Designing a minibinder for a Clostridium DUF1540 protein

The target is a DUF1540 domain-containing protein from Clostridium.

Target sequence: MPQLSCCVDSCTHNKENCCCKNTIKVGGKKAEKPSSTCCESFHEQDGSFTNSIETPNAALDVKCDATNCIHNCNCSCAADSIDVSGVSACSCDQTQCSSFQER

Starting binder sequence: SMSPEKKREEVAELREQIARRKESLPRLIRRLKNVTALIQFVAQNAGNTAAGRLLLRQARQEQIRLKRRIIVTKEYLIAKRREIIEILQ

This is the structural model for those sequences.
Amino acid sequence: MPQLSCCVDSCTHNKENCCCKNTIKVGGKKAEKPSSTCCESFHEQDGSFTNSIETPNAALDVKCDATNCIHNCNCSCAADSIDVSGVSACSCDQTQCSSFQER
Amino acid sequence: SMSPEKKREEVAELREQIARRKESLPRLIRRLKNVTALIQFVAQNAGNTAAGRLLLRQARQEQIRLKRRIIVTKEYLIAKRREIIEILQ
């Protein structure tokens, strides 16, 4: 289970640059570079004015469709740590896995 | 050292990143106007109630987040355009 650092501060699941989900999915089936990946679990904060008592996870399950990535093992991420970027993203296609490395 | 073909490829990617991020600005600006109007309305009509104070706190936090997102988006675009200029030199 990789350690996750996520700077997507516009995501409802982001707390203190961590993710509050237990599992996320990274898209990018034919990705050849980091910008072709995305966090498909992204959900934009909508200002609904609810307080979530979600706890951030240091590590979580990362499912990943980017089979070209050196860290991908059977559609799961086997990296020790990963970074998800896309500060102030408004949609998942404005996010990416910055730790993607093509084999 | 970058070949001309690789330069064109990197510039094309940067332009795509710019286009995707630039589409966010009108929507963020509209949301900022809406939350600003909400703050004014609640402060004028319900600011003395417990529910109104809670709503104001949440709406002001959202306003701050939207202002930051707009600034960060504009800075991102400037930085990416600068990268293109450096590649094409």
């Amino acid at each position: 289970m990789p350690q996750l650092s996520c700077c997507v501060d516009s995501c409802t699941h982001n707390k203190e640059n961590c993710c509050c989900k237990n599992t996320i999915k990274v898209g990018g089936k034919k990705a050849e570079k980091p910008s072709s990946t995305c966090c498909e679990s992204f959900h934009e904060q909508d200002g609904s004015f609810t307080n979530s008592i979600e706890t951030p996870n240091a590590a979580l399950d990362v499912k990943c469709d980017a089979t070209n990535c050196i860290h991908n093992c059977n559609c799961s991420c086997a990296a020790d740590s990963i970074d998800v970027s896309g500060v102030s993203a408004c949609s998942c296609d404005q996010t990416q896995c910055s730790s993607f490395q093509e084999r | 050292s970058m070949s001309p073909e690789k330069k064109r490829e990197e510039v094309a990617e940067l332009r795509e990143q710019i286009a995707r991020r630039k589409e966010s600005l009108p929507r963020l600006i509209r949301r900022l106007k809406n939350v600003t109007a909400l703050i004014q309305f609640v402060a004028q009509n319900a600011g003395n109630t417990a529910a109104g104070r809670l709503l104001l706190r949440q709406a002001r936090q959202e306003q701050i987040r939207l202002k930051r997102r707009i600034i960060v988006t504009k800075e991102y675009l400037i930085a990416k355009r600068r990268e293109i200029i450096e590649i094409l030199q």

All structures and binding effects described here are model predictions, not experimental findings.

Mutant 1. What happens if the binder changes serine 24 to asparagine and leucine 55 to isoleucine? Ser24, in the first helix, rests against target Cys90, and Leu55, in the second, against target Phe49. Prediction: the pair is advantageous and becomes the baseline, the design to beat. Asn24 keeps the Cys90 contact and hydrogen-bonds to target Gln94, while binder Arg69 gains a bond to target Ser88. These gains may outweigh Ile55 losing touch with Phe49.

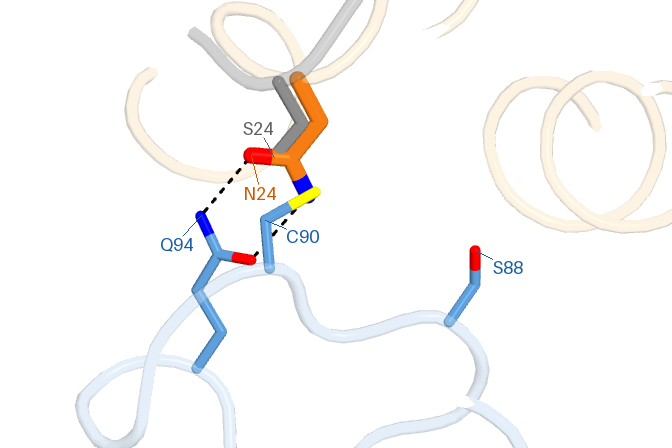
Serine 24 to asparagine, with the old side chain gray, the new one orange, and target Ser88, Cys90 and Gln94 blue. These views use one predicted model apiece and draw its polar contacts as dashes; only those that persist from model to model count as bonds in the text.

Mutant 2. How does the second helix respond to glutamate 62 to threonine and arginine 69 to leucine? Glu62 grazes target Gly47. Arg69 forms a salt bridge with target Glu44, lies against Ser10 and Ser88, and hydrogen-bonds to Ser88 and the Ala89 backbone. Prediction: the changes are severely damaging, leaving no reliable binding position. Leucine can supply neither arginine's charge nor its hydrogen bonds, which is the likelier cause.

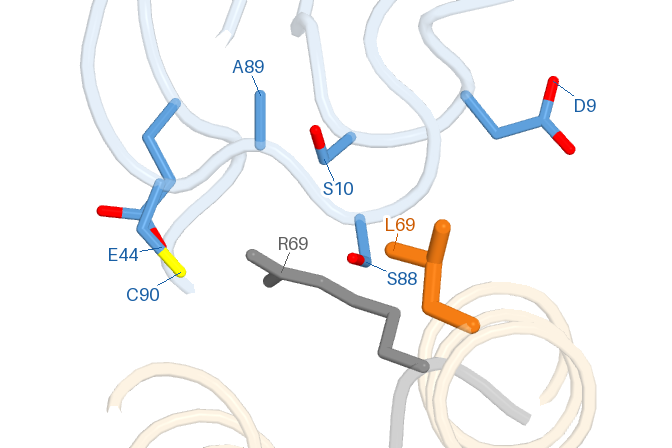
Arginine 69 to leucine, near target Glu44, Ser88 and Ala89.

Mutant 3. What follows from arginine 20 to lysine and arginine 21 to asparagine? In the first helix, Arg20 makes a backbone hydrogen bond with target Gln94, and Arg21 bonds to the backbone of target Val87. Prediction: binding is much stronger, and this is the new baseline. The binder shifts, and Asn21 hydrogen-bonds to target Ser91, Asp93 and Gln94, while Lys20 only brushes Asp93. Binder Lys6 gains a salt bridge to target Glu32, though Asn24 loses its Gln94 bond. A short amide that both donates and accepts hydrogen bonds plausibly suits this polar patch.

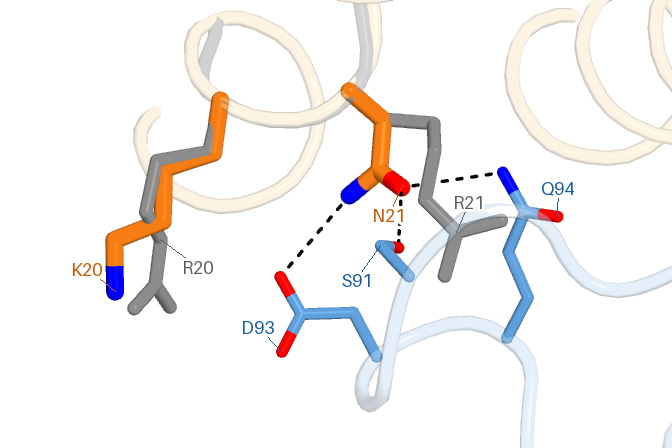
Arginine 20 to lysine and arginine 21 to asparagine by target Ser91, Asp93 and Gln94, with the old binder overlaid on the new pose.

Mutant 4. Where do arginine 68 to lysine and threonine 73 to valine lead? On the second helix, Arg68 just reaches target Ser88, and Thr73 hydrogen-bonds to target Gln94. Prediction: the mutant scores far below the baseline and has no dependable pose. Valine resembles threonine in shape but lacks its hydroxyl, so losing the Gln94 bond may be responsible, although Lys68 could contribute.

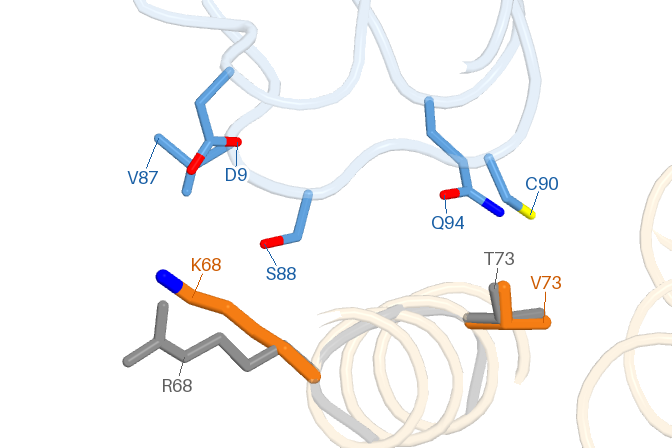
Threonine 73 to valine and arginine 68 to lysine, overlaid on the earlier pose near target Ser88 and Gln94.

Mutant 5. What about arginine 27 to glutamine with arginine 65 to phenylalanine? Arg27 forms a salt bridge from the first helix to target Glu44, while Arg65, on the second, skims target Gln45. Prediction: binding is far weaker, and the model cannot place the binder with confidence. Both changes remove positive charge from an acidic neighborhood, and the Arg27 bridge is probably the greater loss.

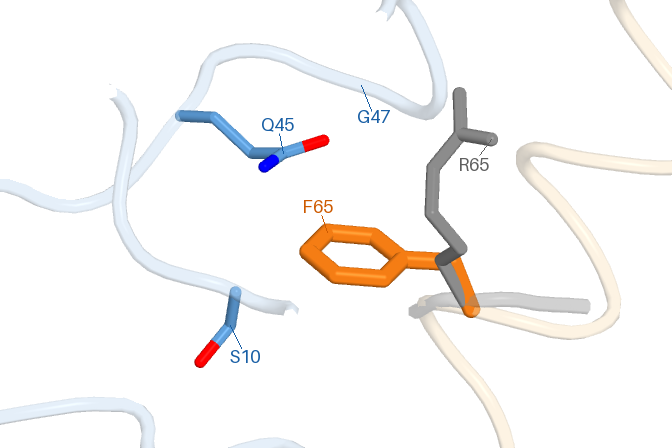
Arginine 65 to phenylalanine, near target Ser10, Gln45 and Gly47.

Mutant 6. How do lysine 6 to histidine and tyrosine 76 to glutamine fare? Lys6 pairs with target Glu32, and the Tyr76 ring lies against target Asp93 and Gln94. Prediction: together they are highly damaging. His6 holds no steady contact, and Gln76 bonds to the backbone of target Val87 instead. The binder moves, and its Asn21 loses the bonds to Ser91 and Asp93. The ring may have helped hold that patch in register, but the missing salt bridge could also matter.

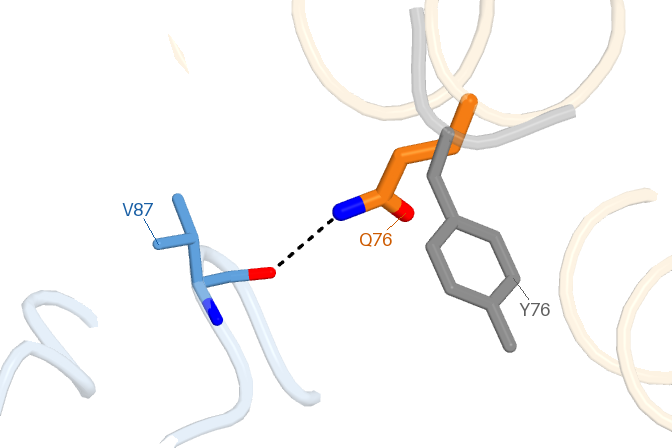
Tyrosine 76 to glutamine near target Val87, with the old binder overlaid on the new pose.

Mutant 7. What is the effect of lysine 20 to tyrosine and glutamate 62 to tyrosine? Both old residues touch the target lightly, Lys20 at Asp93 and Glu62 at Asp46 and Gly47. Prediction: the score falls far below the baseline. Tyr62 settles against target Gln45, Gly47 and Phe49, and Tyr20 grazes Cys90 and Ser91. The rings seem to displace the binder, which loses the bonds from its Lys6 to Glu32 and its Asn21 to Ser91. Added packing need not mean a better fit.

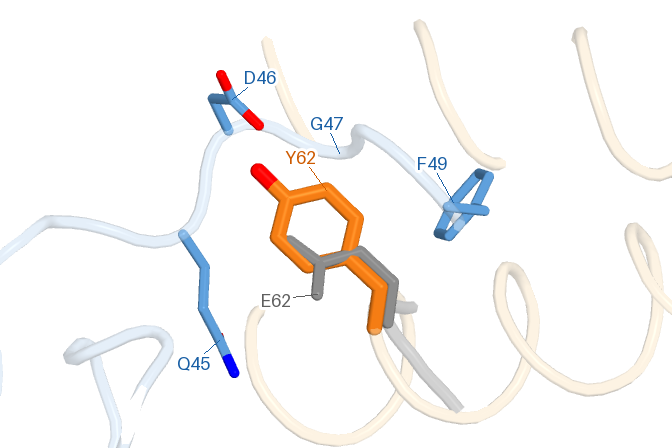
Glutamate 62 to tyrosine by target Gln45, Asp46, Gly47 and Phe49, with the old binder overlaid on the new pose.

Mutant 8. What comes of arginine 69 to alanine and valine 72 to isoleucine? Arg69 now bridges to target Glu44, bonds to the Gln45 backbone and lies against Ser88 and Cys90. Val72 also meets Ser88. Prediction: binding is much weaker. Ala69 retains only the Ser88 contact, Ile72 makes glancing contacts, and salt bridges to target Glu32 and Lys33 disappear. As in mutant 2, removing Arg69 is the main suspect.

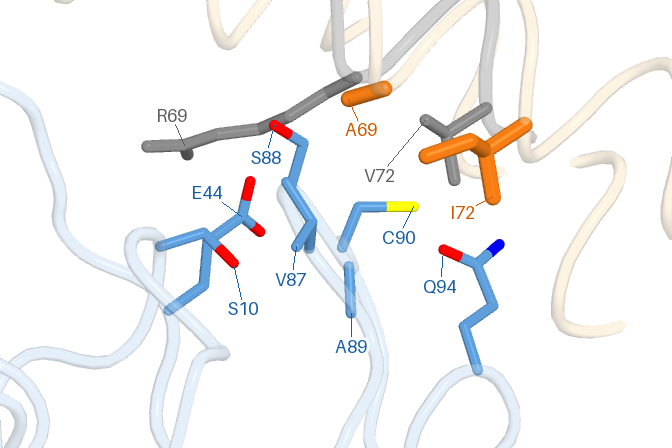
Arginine 69 to alanine and valine 72 to isoleucine, near target Glu44, Ser88 and Cys90.

Mutant 9. How does arginine 31 to methionine combine with valine 72 to alanine? Arg31, on the first helix, bridges to target Glu44 and bonds to the Gln45 backbone, while Val72 sits against target Ser88. Prediction: the pair is tolerated, scoring about level with the baseline, which stays. Met31 has no lasting target contact, and Ala72 still reaches Ser88. The Arg31 bridge appears dispensable, perhaps because binder Arg27 and Arg69 also serve Glu44.

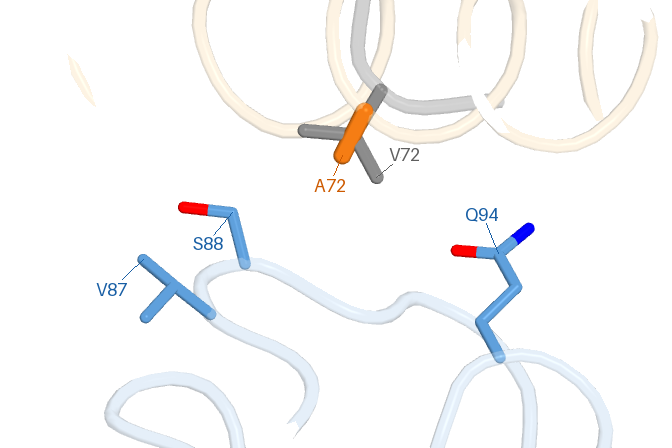
Valine 72 to alanine, near target Val87, Ser88 and Gln94.

Mutant 10. What results from arginine 27 to tyrosine and lysine 80 to tyrosine? Arg27 pairs with target Glu44, and Lys80, on the second helix, brushes target Ser35. Prediction: the mutant scores far lower. Tyr27 hydrogen-bonds to Glu44 and leans on it and Cys90, while Tyr80 finds no steady partner. The pose shifts, breaking the bonds from binder Lys6 to Glu32 and Asn21 to Ser91. A neutral hydrogen bond seems a poor substitute for this salt bridge.

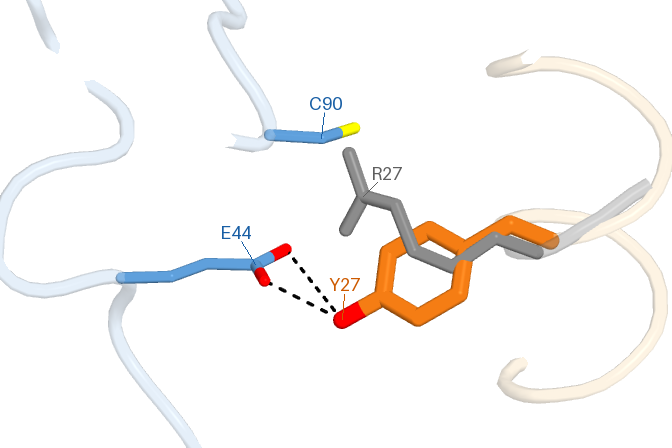
Arginine 27 to tyrosine by target Glu44 and Cys90, with the old binder overlaid on the new pose.

Mutant 11. What do lysine 20 to arginine and alanine 79 to glutamine do? Lys20 grazes target Asp93, and Ala79, on the second helix, has no steady target contact. Prediction: binding is stronger, and the mutant becomes the baseline. Arg20 forms a salt bridge with Asp93, while Gln79 stays out of contact. The restored arginine is the likely source of the gain, its longer reach suiting the pose adopted in mutant 3.

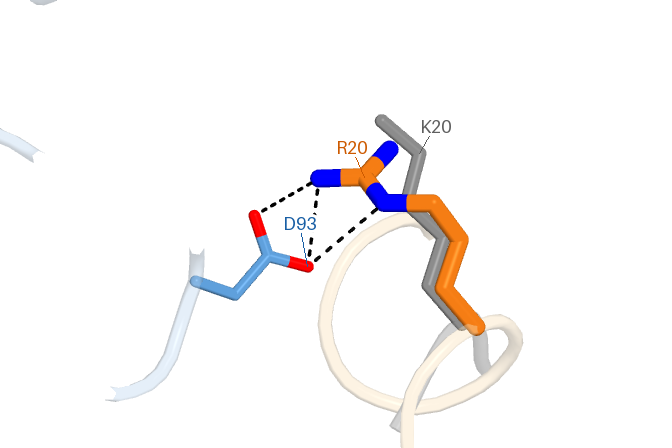
Lysine 20 to arginine, beside target Asp93.

Mutant 12. How does the binder handle arginine 31 to leucine and arginine 69 to glutamate? Both arginines bridge to target Glu44, and Arg69 also bonds to the Gln45 backbone. Prediction: the pair is damaging. Leu31 loses contact, and Glu69 lies against target Glu44, Ser88, Ala89 and Cys90, probably repelling Glu44. New bonding from binder Arg65 to Gln45 may explain why the drop is smaller than in mutants 2 and 8.

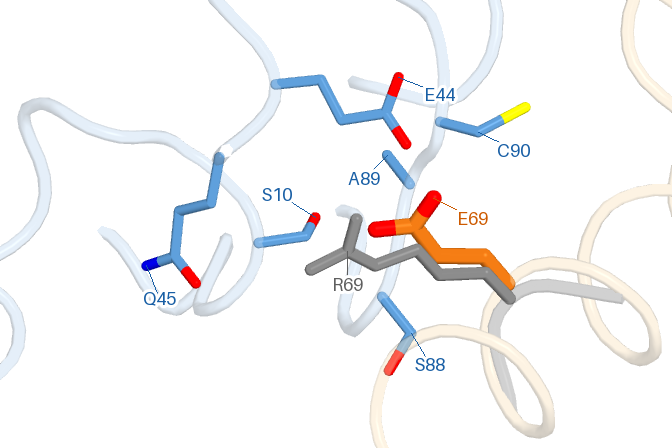
Arginine 69 to glutamate, near target Glu44, Gln45 and Ser88.

Mutant 13. What happens with lysine 6 to arginine and arginine 27 to tyrosine? The old residues form salt bridges with target Glu32 and Glu44, respectively. Prediction: binding is far weaker. Arg6 preserves its bridge, but Tyr27 makes no steady contact, and binder Asn24 and Leu28 come away from target Cys90. This points again to the loss of Arg27.

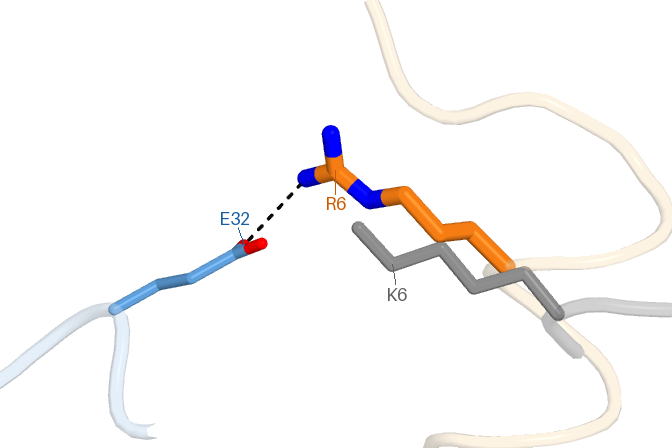
Lysine 6 to arginine, beside target Glu32.

Mutant 14. Where do asparagine 21 to leucine and valine 72 to serine leave the design? Asn21 hydrogen-bonds to target Ser91, Asp93 and Gln94, and Val72 rests on target Ser88. Prediction: far below the baseline, with no trustworthy pose. Leucine is close to asparagine in size but its side chain cannot hydrogen-bond. Since position 72 accepted alanine, Leu21 is the likelier cause, though a polar Ser72 may also hurt.

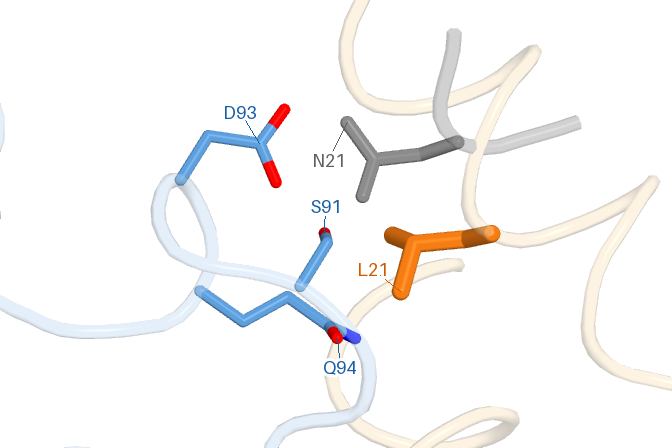
Asparagine 21 to leucine, near target Ser91, Asp93 and Gln94.

Mutant 15. What follows from tyrosine 76 to phenylalanine and glutamine 79 to alanine? Tyr76 lies against target Asp93 and Gln94, while Gln79 has no regular partner on the target. Prediction: the changes are tolerated, with little difference, and the baseline stays. Phe76 keeps the same contacts and Ala79 adds none, suggesting that the ring matters more than its hydroxyl.

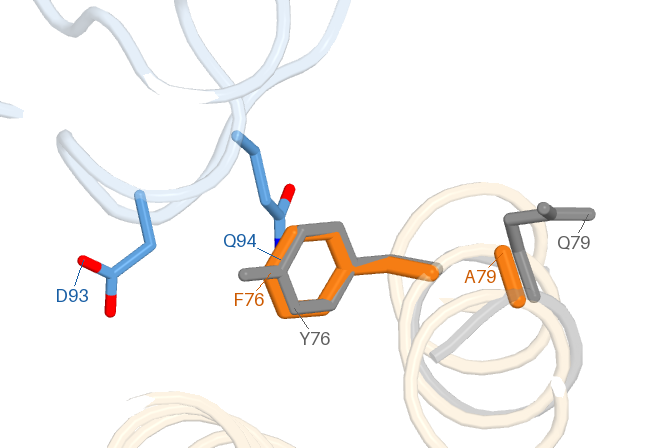
Tyrosine 76 to phenylalanine and glutamine 79 to alanine, with target Asp93 and Gln94.

Mutant 16. How do isoleucine 64 to alanine and lysine 80 to leucine fare? On the second helix, Ile64 makes no steady target contact and Lys80 skims target Ser35. Prediction: binding is weaker. Neither new residue holds a target contact, and binder Tyr76 gains a bond to the Asp93 backbone, so the contacts do not explain the decline.

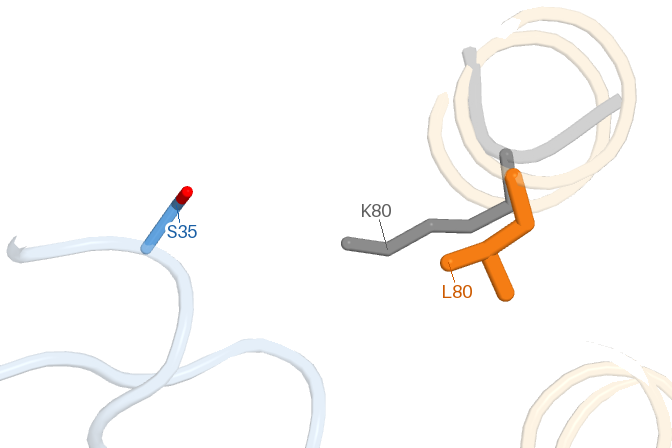
Lysine 80 to leucine, near target Ser35.

The best design is mutant 11, which scores far above the start and has a confidently predicted interface. It differs from the start at Asn21, Asn24, Ile55 and Gln79, with position 20 back to arginine.

Final binder sequence: SMSPEKKREEVAELREQIARNKENLPRLIRRLKNVTALIQFVAQNAGNTAAGRLILRQARQEQIRLKRRIIVTKEYLIQKRREIIEILQ

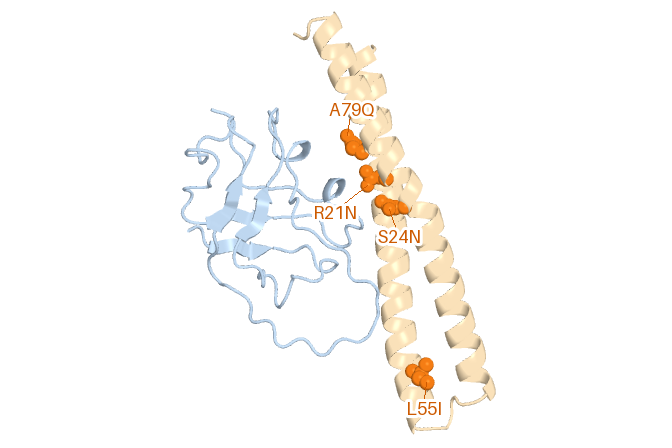
The final complex, with the target pale blue, the binder pale orange and side chains that differ from the start as orange spheres.

For this target, the predictions favor arginines at binder positions 27 and 69 facing target Glu44, with Arg31 more expendable. At the target's Ser91, Asp93 and Gln94 patch, they favor an amide at binder position 21, arginine at 20, a hydroxyl at 73 and an aromatic ring at 76. Binder Asn24 and Leu28 cover target Cys90, a small nonpolar residue at 72 suits target Ser88, and a positive charge at 6 pairs with target Glu32.

They disfavor removing the charge at 27 or 69, making 21 or 73 nonpolar, and adding bulky rings at 20 and 62 together. Because every mutant carries two changes, these preferences for individual positions remain inferences.